Target, an NlpC/P60 domain-containing protein from Staphylococcaceae: MEQRQAEQEAAEQQQAEQAQTQQVSTGGNAASVAHSVAAGKSYVYGGNSATAVDCSAFAQQFMKAYKGKSLPRTAAAQMSAGTQVSNPQPGDLVFFNGGSHVGVYIGNGQMVDALNPSAGVGQRSVSYVHGTVDGYFRY

Starting design, a 63-residue minibinder: MHISKDEVNRMANELIPKGKFREVEKLAKSGKKFEAIRLIKDNMPDVSVDDIKDFLHAMFGVQ

Computed backbone of the complex, before any changes:
């Protein structure tokens, strides 16, 4: 009886914490995972570590955490491996400028990406990236 | 690409405190490659033009 109430209270506290986190981000579970993977990381060209990533390494870490899938190392190879979609959903990847950049789409025109050393790793609008959107790809 | 990943990162980290990284990015991605090269050369005159081209390719996907 007391253990059941404690489990209910823990579940309610965990739900409230998850809801509060999702108020800051968009796209539900995909946004939560993307922000969790992004937290505390900096951009380094060619980076692929727990603390330093480039754009495609961040996409690798995201997709491993989100769906347990191993993506190829480069953004161009990632784009080739995915299925292009016309109705993007949170958790899809968005590619830019001939497959030279990749971000994690989290809905409502927003993404989480490792953009460059100046902008860093974080949430920004898809429209923030200069150039062209190649499209959205699902894995 | 001929330059190392370390040199790419060194060049980026030199441009950022000079306030030039975003200016180079805007030039490179708007098709103004020669202007981007010149801006980098003016700020890092000891770096070769070939290394600058490699940097722009690595950072911004510019050919």
């Amino acid at each position: 009886m007391e253990q059941r109430q404690a489990e209910q209270e823990a579940a309610e506290q965990q739900q409230a914490e998850q809801a509060q986190t999702q108020q800051v981000s968009t796209g539900g579970n995909a946004a939560s995972v993307a922000h969790s993977v992004a937290a505390g990381k900096s951009y380094v060209y060619g980076g692929n570590s727990a603390t330093a990533v480039d754009c495609s390494a961040f996409a690798q870490q995201f997709m491993k955490a989100y769906k347990g899938k191993s993506l190829p190392r480069t953004a161009a190879a990632q784009m080739s491996a995915g299925t292009q979609v016309s109705n993007p959903q949170p958790g899809d990847l968005v590619f830019f400028n001939g497959g030279s950049h990749v971000g994690v789409y989290i809905g409502n025109g927003q993404m989480v990406d490792a953009l460059n050393p100046s902008a860093g790793v974080g949430q920004r609008s898809v429209s923030y990236v200069h150039g062209t959107v190649d499209g959205y790809f699902r894995y | 690409m001929h330059i190392s990943k370390d040199e790419v990162n060194r060049m980026a980290n030199e441009l950022i405190p000079k306030g030039k990284f975003r200016e180079v990015e805007k030039l490179a991605k708007s098709g103004k490659k020669f202007e981007a090269i010149r801006l980098i050369k003016d700020n890092m005159p000891d770096v070769s033009v070939d290394d600058i081209k490699d940097f722009l390719h690595a950072m911004f996907g510019v050919q």

The site is mostly loops. Target Y45 is surrounded by binder M1, by K5, V8 and N9 on helix 1, and by A58 and M59 on helix 4. The target's N116, P117 and S118 form a second patch, met by binder A12, I16, F21, E25 and M59. Helix 2 also reaches target Y128 and H130 through R22 and K29.

None of these binders was made or assayed; all structures and binding effects are computed.

## Mutant 1: A58F

Binder A58, on helix 4, rests its methyl group against target Y45. Computed against the starting design, A58F is negative for binding. The mutant has no reliable pose to read contacts from, but a phenyl ring may simply be too big for this spot.

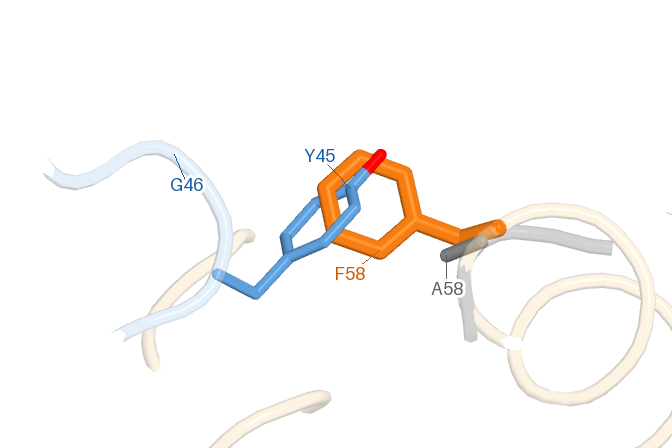
A58F laid onto the earlier design's pose, with the old side chain gray, the new one orange and target Y45 and G46 blue. In every panel, a dashed line is a polar contact in that particular model; the description keeps to bonds found in a majority of the models.

## Mutant 2: F21W

Binder F21, on helix 2, lies across target N116, P117 and S118. Given F21W, the mutant is expected to fall short of the starting design in binding. Its placement is uncertain. Tryptophan is still aromatic, so my guess is that the larger ring fits this loop less well.

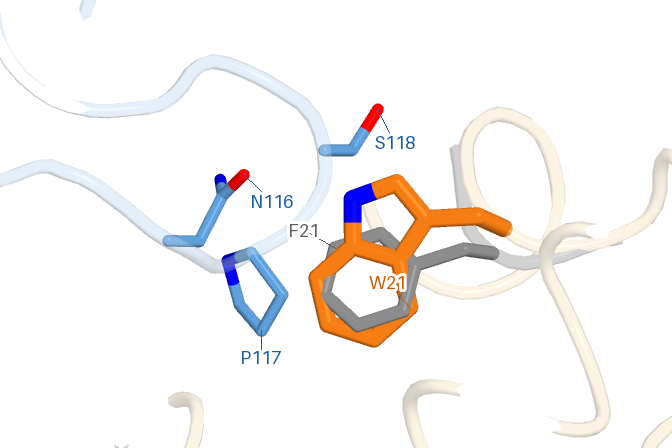
F21W laid onto the earlier design's pose, beside target N116, P117 and S118.

## Mutant 3: V8F

Binder V8 touches target Y45 from helix 1. With V8F, binding is expected to drop sharply relative to the start. No dependable complex emerges, and the likely trouble is that the new ring competes for the space Y45 needs.

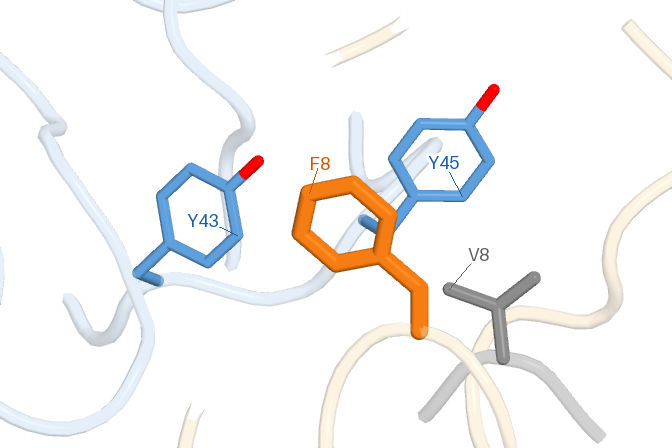
V8F with target Y43 and Y45.

## Mutant 4: N9F

Binder N9, also on helix 1, both touches target Y45 and hydrogen-bonds to its backbone. So here's the deal with N9F: it is predicted to bind much worse than the start. The pose is unresolved, but a phenylalanine side chain cannot make that hydrogen bond, and the extra bulk probably hurts too.

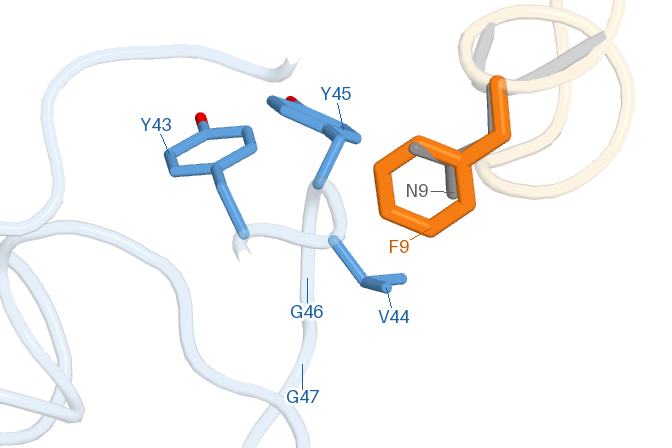
N9F laid onto the earlier design's pose, along target Y43 through G47.

## Mutant 5: M59W

From helix 4, binder M59 bridges target Y45 and P117. What M59W does to predicted binding, relative to the start, is reduce it. There is no trustworthy pose, though a rigid indole plausibly struggles to fit between two loops as flexible methionine does.

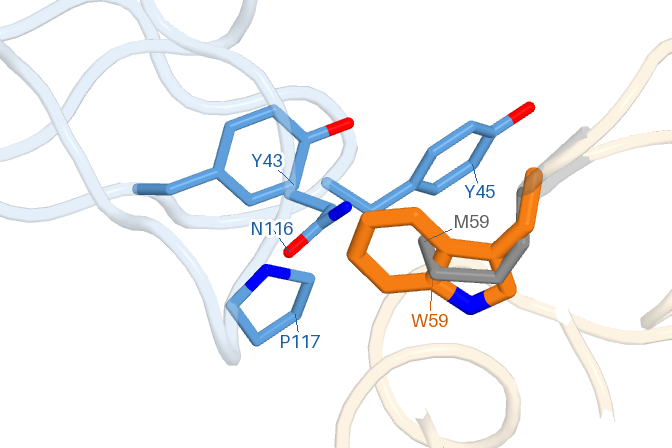
M59W laid onto the earlier design's pose, near target Y43, Y45, N116 and P117.

## Mutant 6: K29Y

Binder K29, on helix 2, leans on target H130. Computed against the start, K29Y comes out positive for binding. Y29 touches the same histidine, and its flat ring probably offers the imidazole a better surface than a mobile lysine chain does. K29Y is carried forward, making this the best design so far.

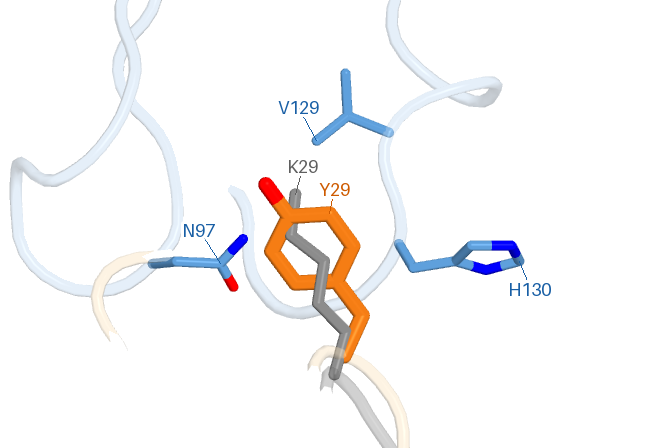
K29Y with target N97, V129 and H130.

## Mutant 7: I16V

In the K29Y design, binder I16 on helix 1 contacts target P117. Given I16V, the mutant is expected to surpass the best design so far in binding by a wide margin.

V16 touches both P117 and S118. Elsewhere, binder R22 settles against target Y128 and recovers the hydrogen bond it has in the starting design, and binder K26 meets target H130. Binder M1 and A12 let go of Y45 and P117, respectively. Trimming one carbon may let the whole binder seat differently, to the benefit of helix 2. I16V is kept alongside K29Y.

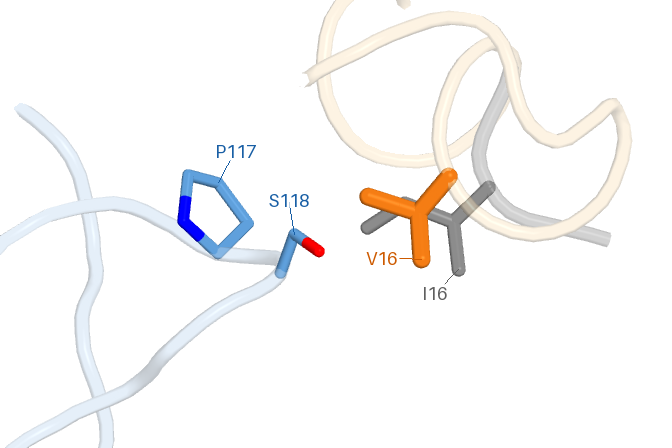
I16V with target P117 and S118.

## Mutant 8: Y29S

Binder Y29 now touches target N97 as well as H130. Once Y29S is in place, binding is expected to decrease steeply relative to the best design so far.

S29 keeps H130 but not N97, and the hydrogen bond from binder F60's backbone to target S100 disappears. New contacts from binder A12 to target P117 and binder E25 to target H130 don't compensate. Taken with K29Y, this suggests that the ring's broad surface matters.

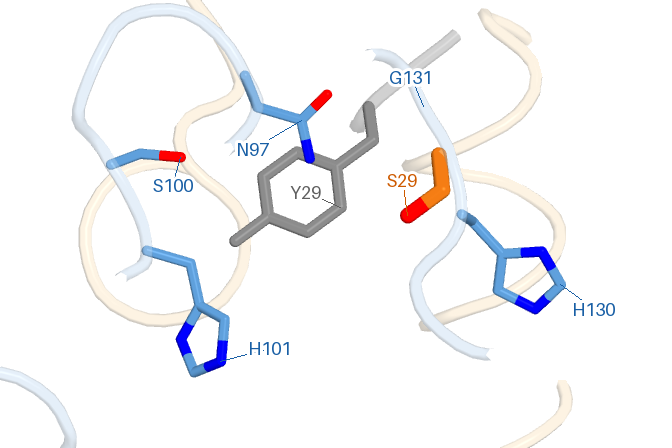
Y29S with target N97, S100, H101, H130 and G131.

## Mutant 9: N9F with I16V/K29Y

In this background, binder N9 touches target V44 and Y45 and still bonds to the Y45 backbone. The story with N9F here is that predicted binding is much weaker than for the best design so far. Again no credible pose appears, which suggests that the edits elsewhere don't make this asparagine dispensable.

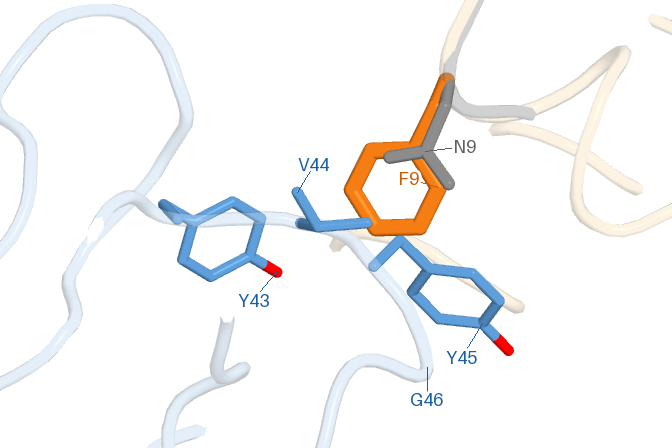
N9F laid onto the earlier design's pose, along target Y43 through G46.

## Mutant 10: A58E

Binder A58 still sits against target Y45. What A58E does to modelled binding, compared with the best design so far, is cut it severely.

E58 keeps the contact and even adds a hydrogen bond to Y45, but neighboring binder M59 loses target Y43. Since phenylalanine also fares poorly, limited room is the simplest reading. Stripping water from a carboxylate may also cost more than the new bond repays.

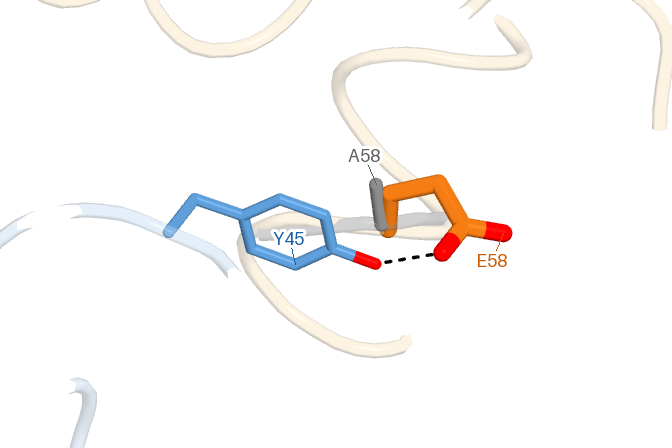
A58E with target Y45.

## Mutant 11: N9Y

N9Y puts a hydroxyl-bearing ring where binder N9 meets target V44 and Y45 and bonds to the backbone. Computed against the best design so far, it is strongly negative for binding. The mutant can't be placed with confidence. Tyrosine can hydrogen-bond, but its hydroxyl probably sits too far out to replace the short amide.

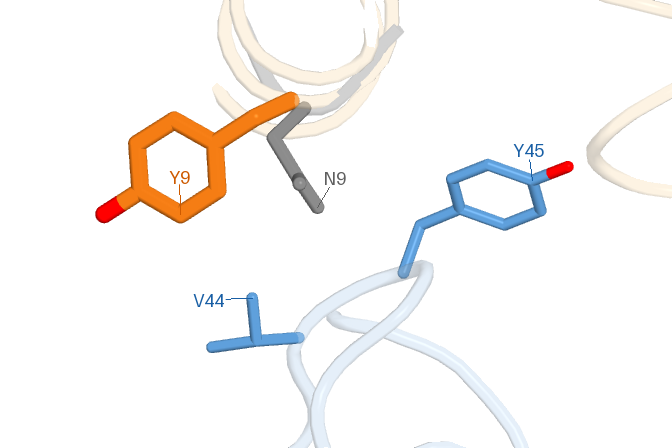
N9Y laid onto the earlier design's pose, beside target V44 and Y45.

## Mutant 12: V8Y

Binder V8 remains a compact, nonpolar neighbor of target Y45. Given V8Y, the mutant is expected to fall far short of the best design so far in binding. As with V8F, no convincing pose results, pointing to ring size as the likely shared problem.

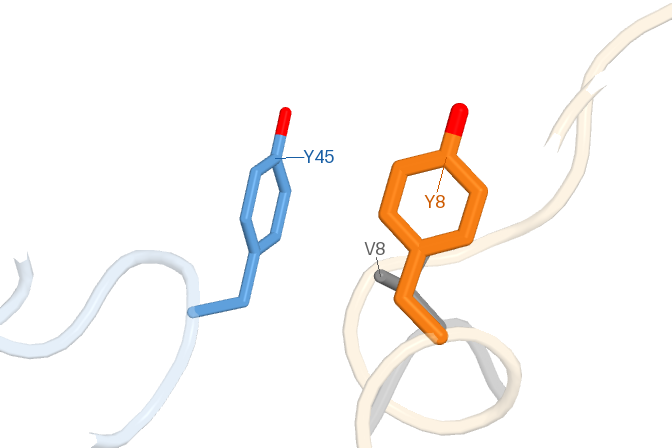
V8Y with target Y45.

## Mutant 13: N9M

N9M swaps in a flexible, nonpolar chain for the binder amide that touches target V44 and bonds to Y45. With this edit, binding is expected to decrease greatly relative to the best design so far.

M9 touches V44, Y45 and P117 but makes no backbone hydrogen bond, and binder V16 loses P117. Every replacement tried here is larger and lacks the amide, so a short, well-aimed polar group seems to count for more than added surface.

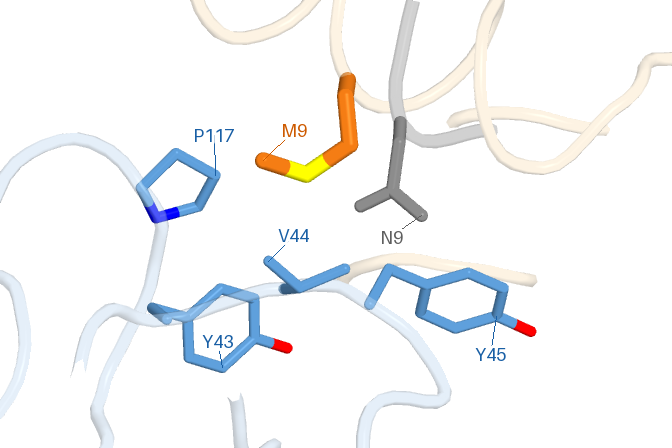
N9M with target Y43, V44, Y45 and P117.

## Mutant 14: M59V

Binder M59 reaches target Y43 and Y45 in the best design so far. Here's the deal with M59V: it is predicted to bind far worse. Its pose is too uncertain to interpret. With tryptophan probably too bulky and valine too short, the position seems to need slender reach.

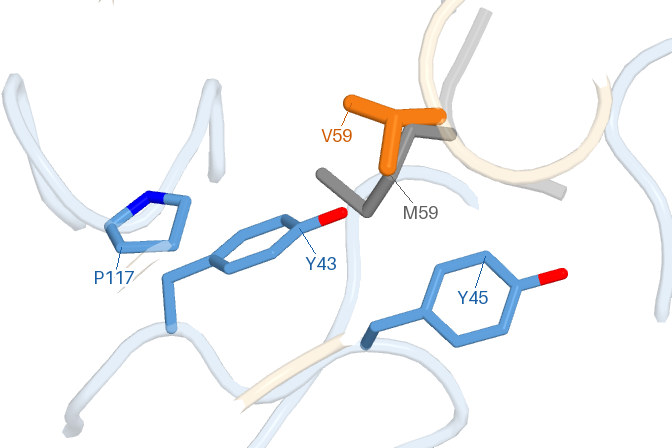
M59V with target Y43, Y45 and P117.

## Mutant 15: R22D

Binder R22, on helix 2, lies against target Y128 and hydrogen-bonds to it. What the charge reversal R22D does to predicted binding, relative to the best design so far, is improve it.

D22 gives up Y128 and hydrogen-bonds to target H130, which binder E25 now touches too. A carboxylate is a natural acceptor for a histidine NH, and gathering helix 2 around H130 may be worth more than the long reach to Y128. R22D joins I16V/K29Y.

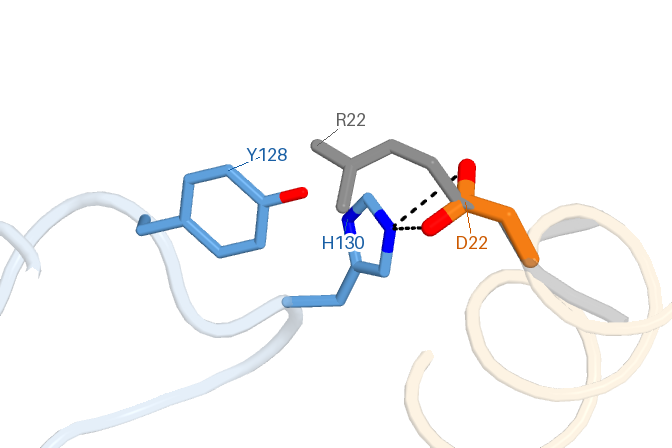
R22D with target Y128 and H130.

## Mutant 16: F21D

Binder F21 still covers target N116, P117 and S118. Computed against the best design so far, F21D is heavily negative for binding.

D21 hydrogen-bonds to both the backbone and side chain of S118 but leaves N116 and P117. Binder V16, E25 and M59 also lose target S118, H130 and P117, respectively. Together with F21W, this suggests that the loop suits a nonpolar face of about phenylalanine's size.

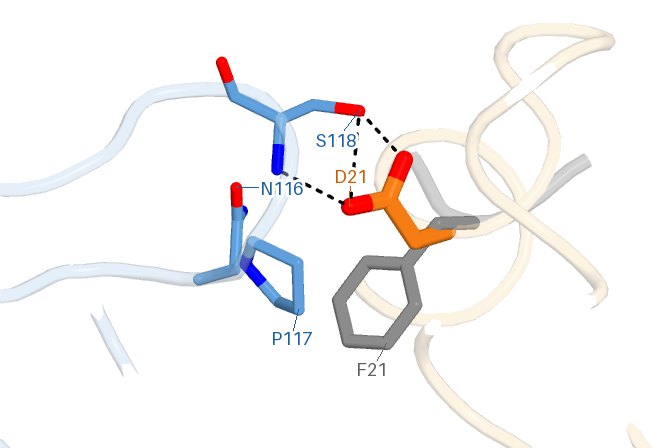
F21D with target N116, P117 and S118.

## Mutant 17: D22L

Binder D22 holds a hydrogen bond to target H130. Given D22L, the mutant is expected to bind far less well than the best design so far. L22 turns to target S118, which binder F21 no longer touches. Leucine probably costs twice: it lacks the polar link that either arginine or aspartate offers, and it intrudes on its neighbor's contact.

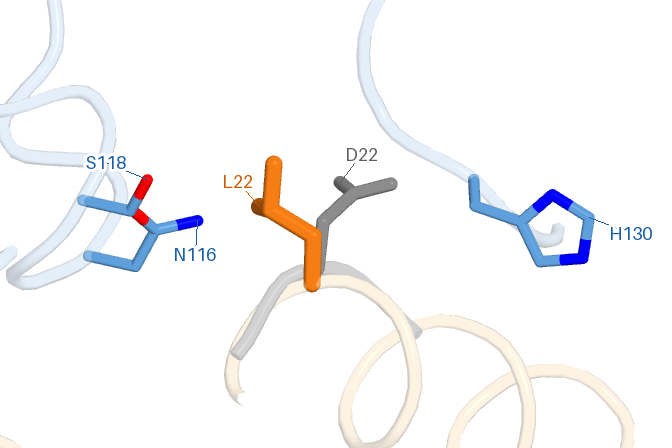
D22L with target N116, S118 and H130.

## What this target wants

The best design overall is I16V/R22D/K29Y, with a confidently modelled interface and far better predicted binding than the start: MHISKDEVNRMANELVPKGKFDEVEKLAYSGKKFEAIRLIKDNMPDVSVDDIKDFLHAMFGVQ

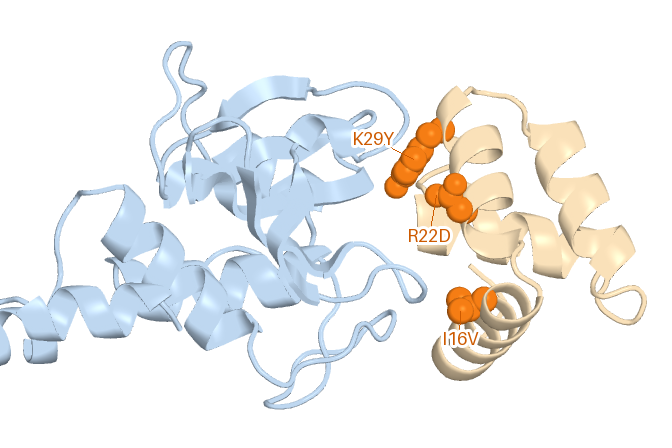
The whole final complex, with the target pale blue, the binder pale orange and the side chains that differ from the start as orange spheres.

Around target Y45, the predictions favor a close-fitting set of binder residues: compact V8, small A58, long and flexible M59, and N9 with its hydrogen bond to the target backbone. Over the target's N116 to S118 loop, they favor valine rather than isoleucine at binder position 16 and phenylalanine at 21. At target H130, they favor a short hydrogen-bond acceptor at binder position 22 and an aromatic ring at 29, which also reaches target N97. Binder K5, E25, K26 and F60 make contacts too, but no edit tests them.

The predictions argue against aromatic rings at binder positions 8, 9, 58 and 59, against shrinking 29 or 59, and against leucine at 22. They also disfavor trading a nonpolar fit at 21 or 58 for an acidic side chain, even when that adds hydrogen bonds.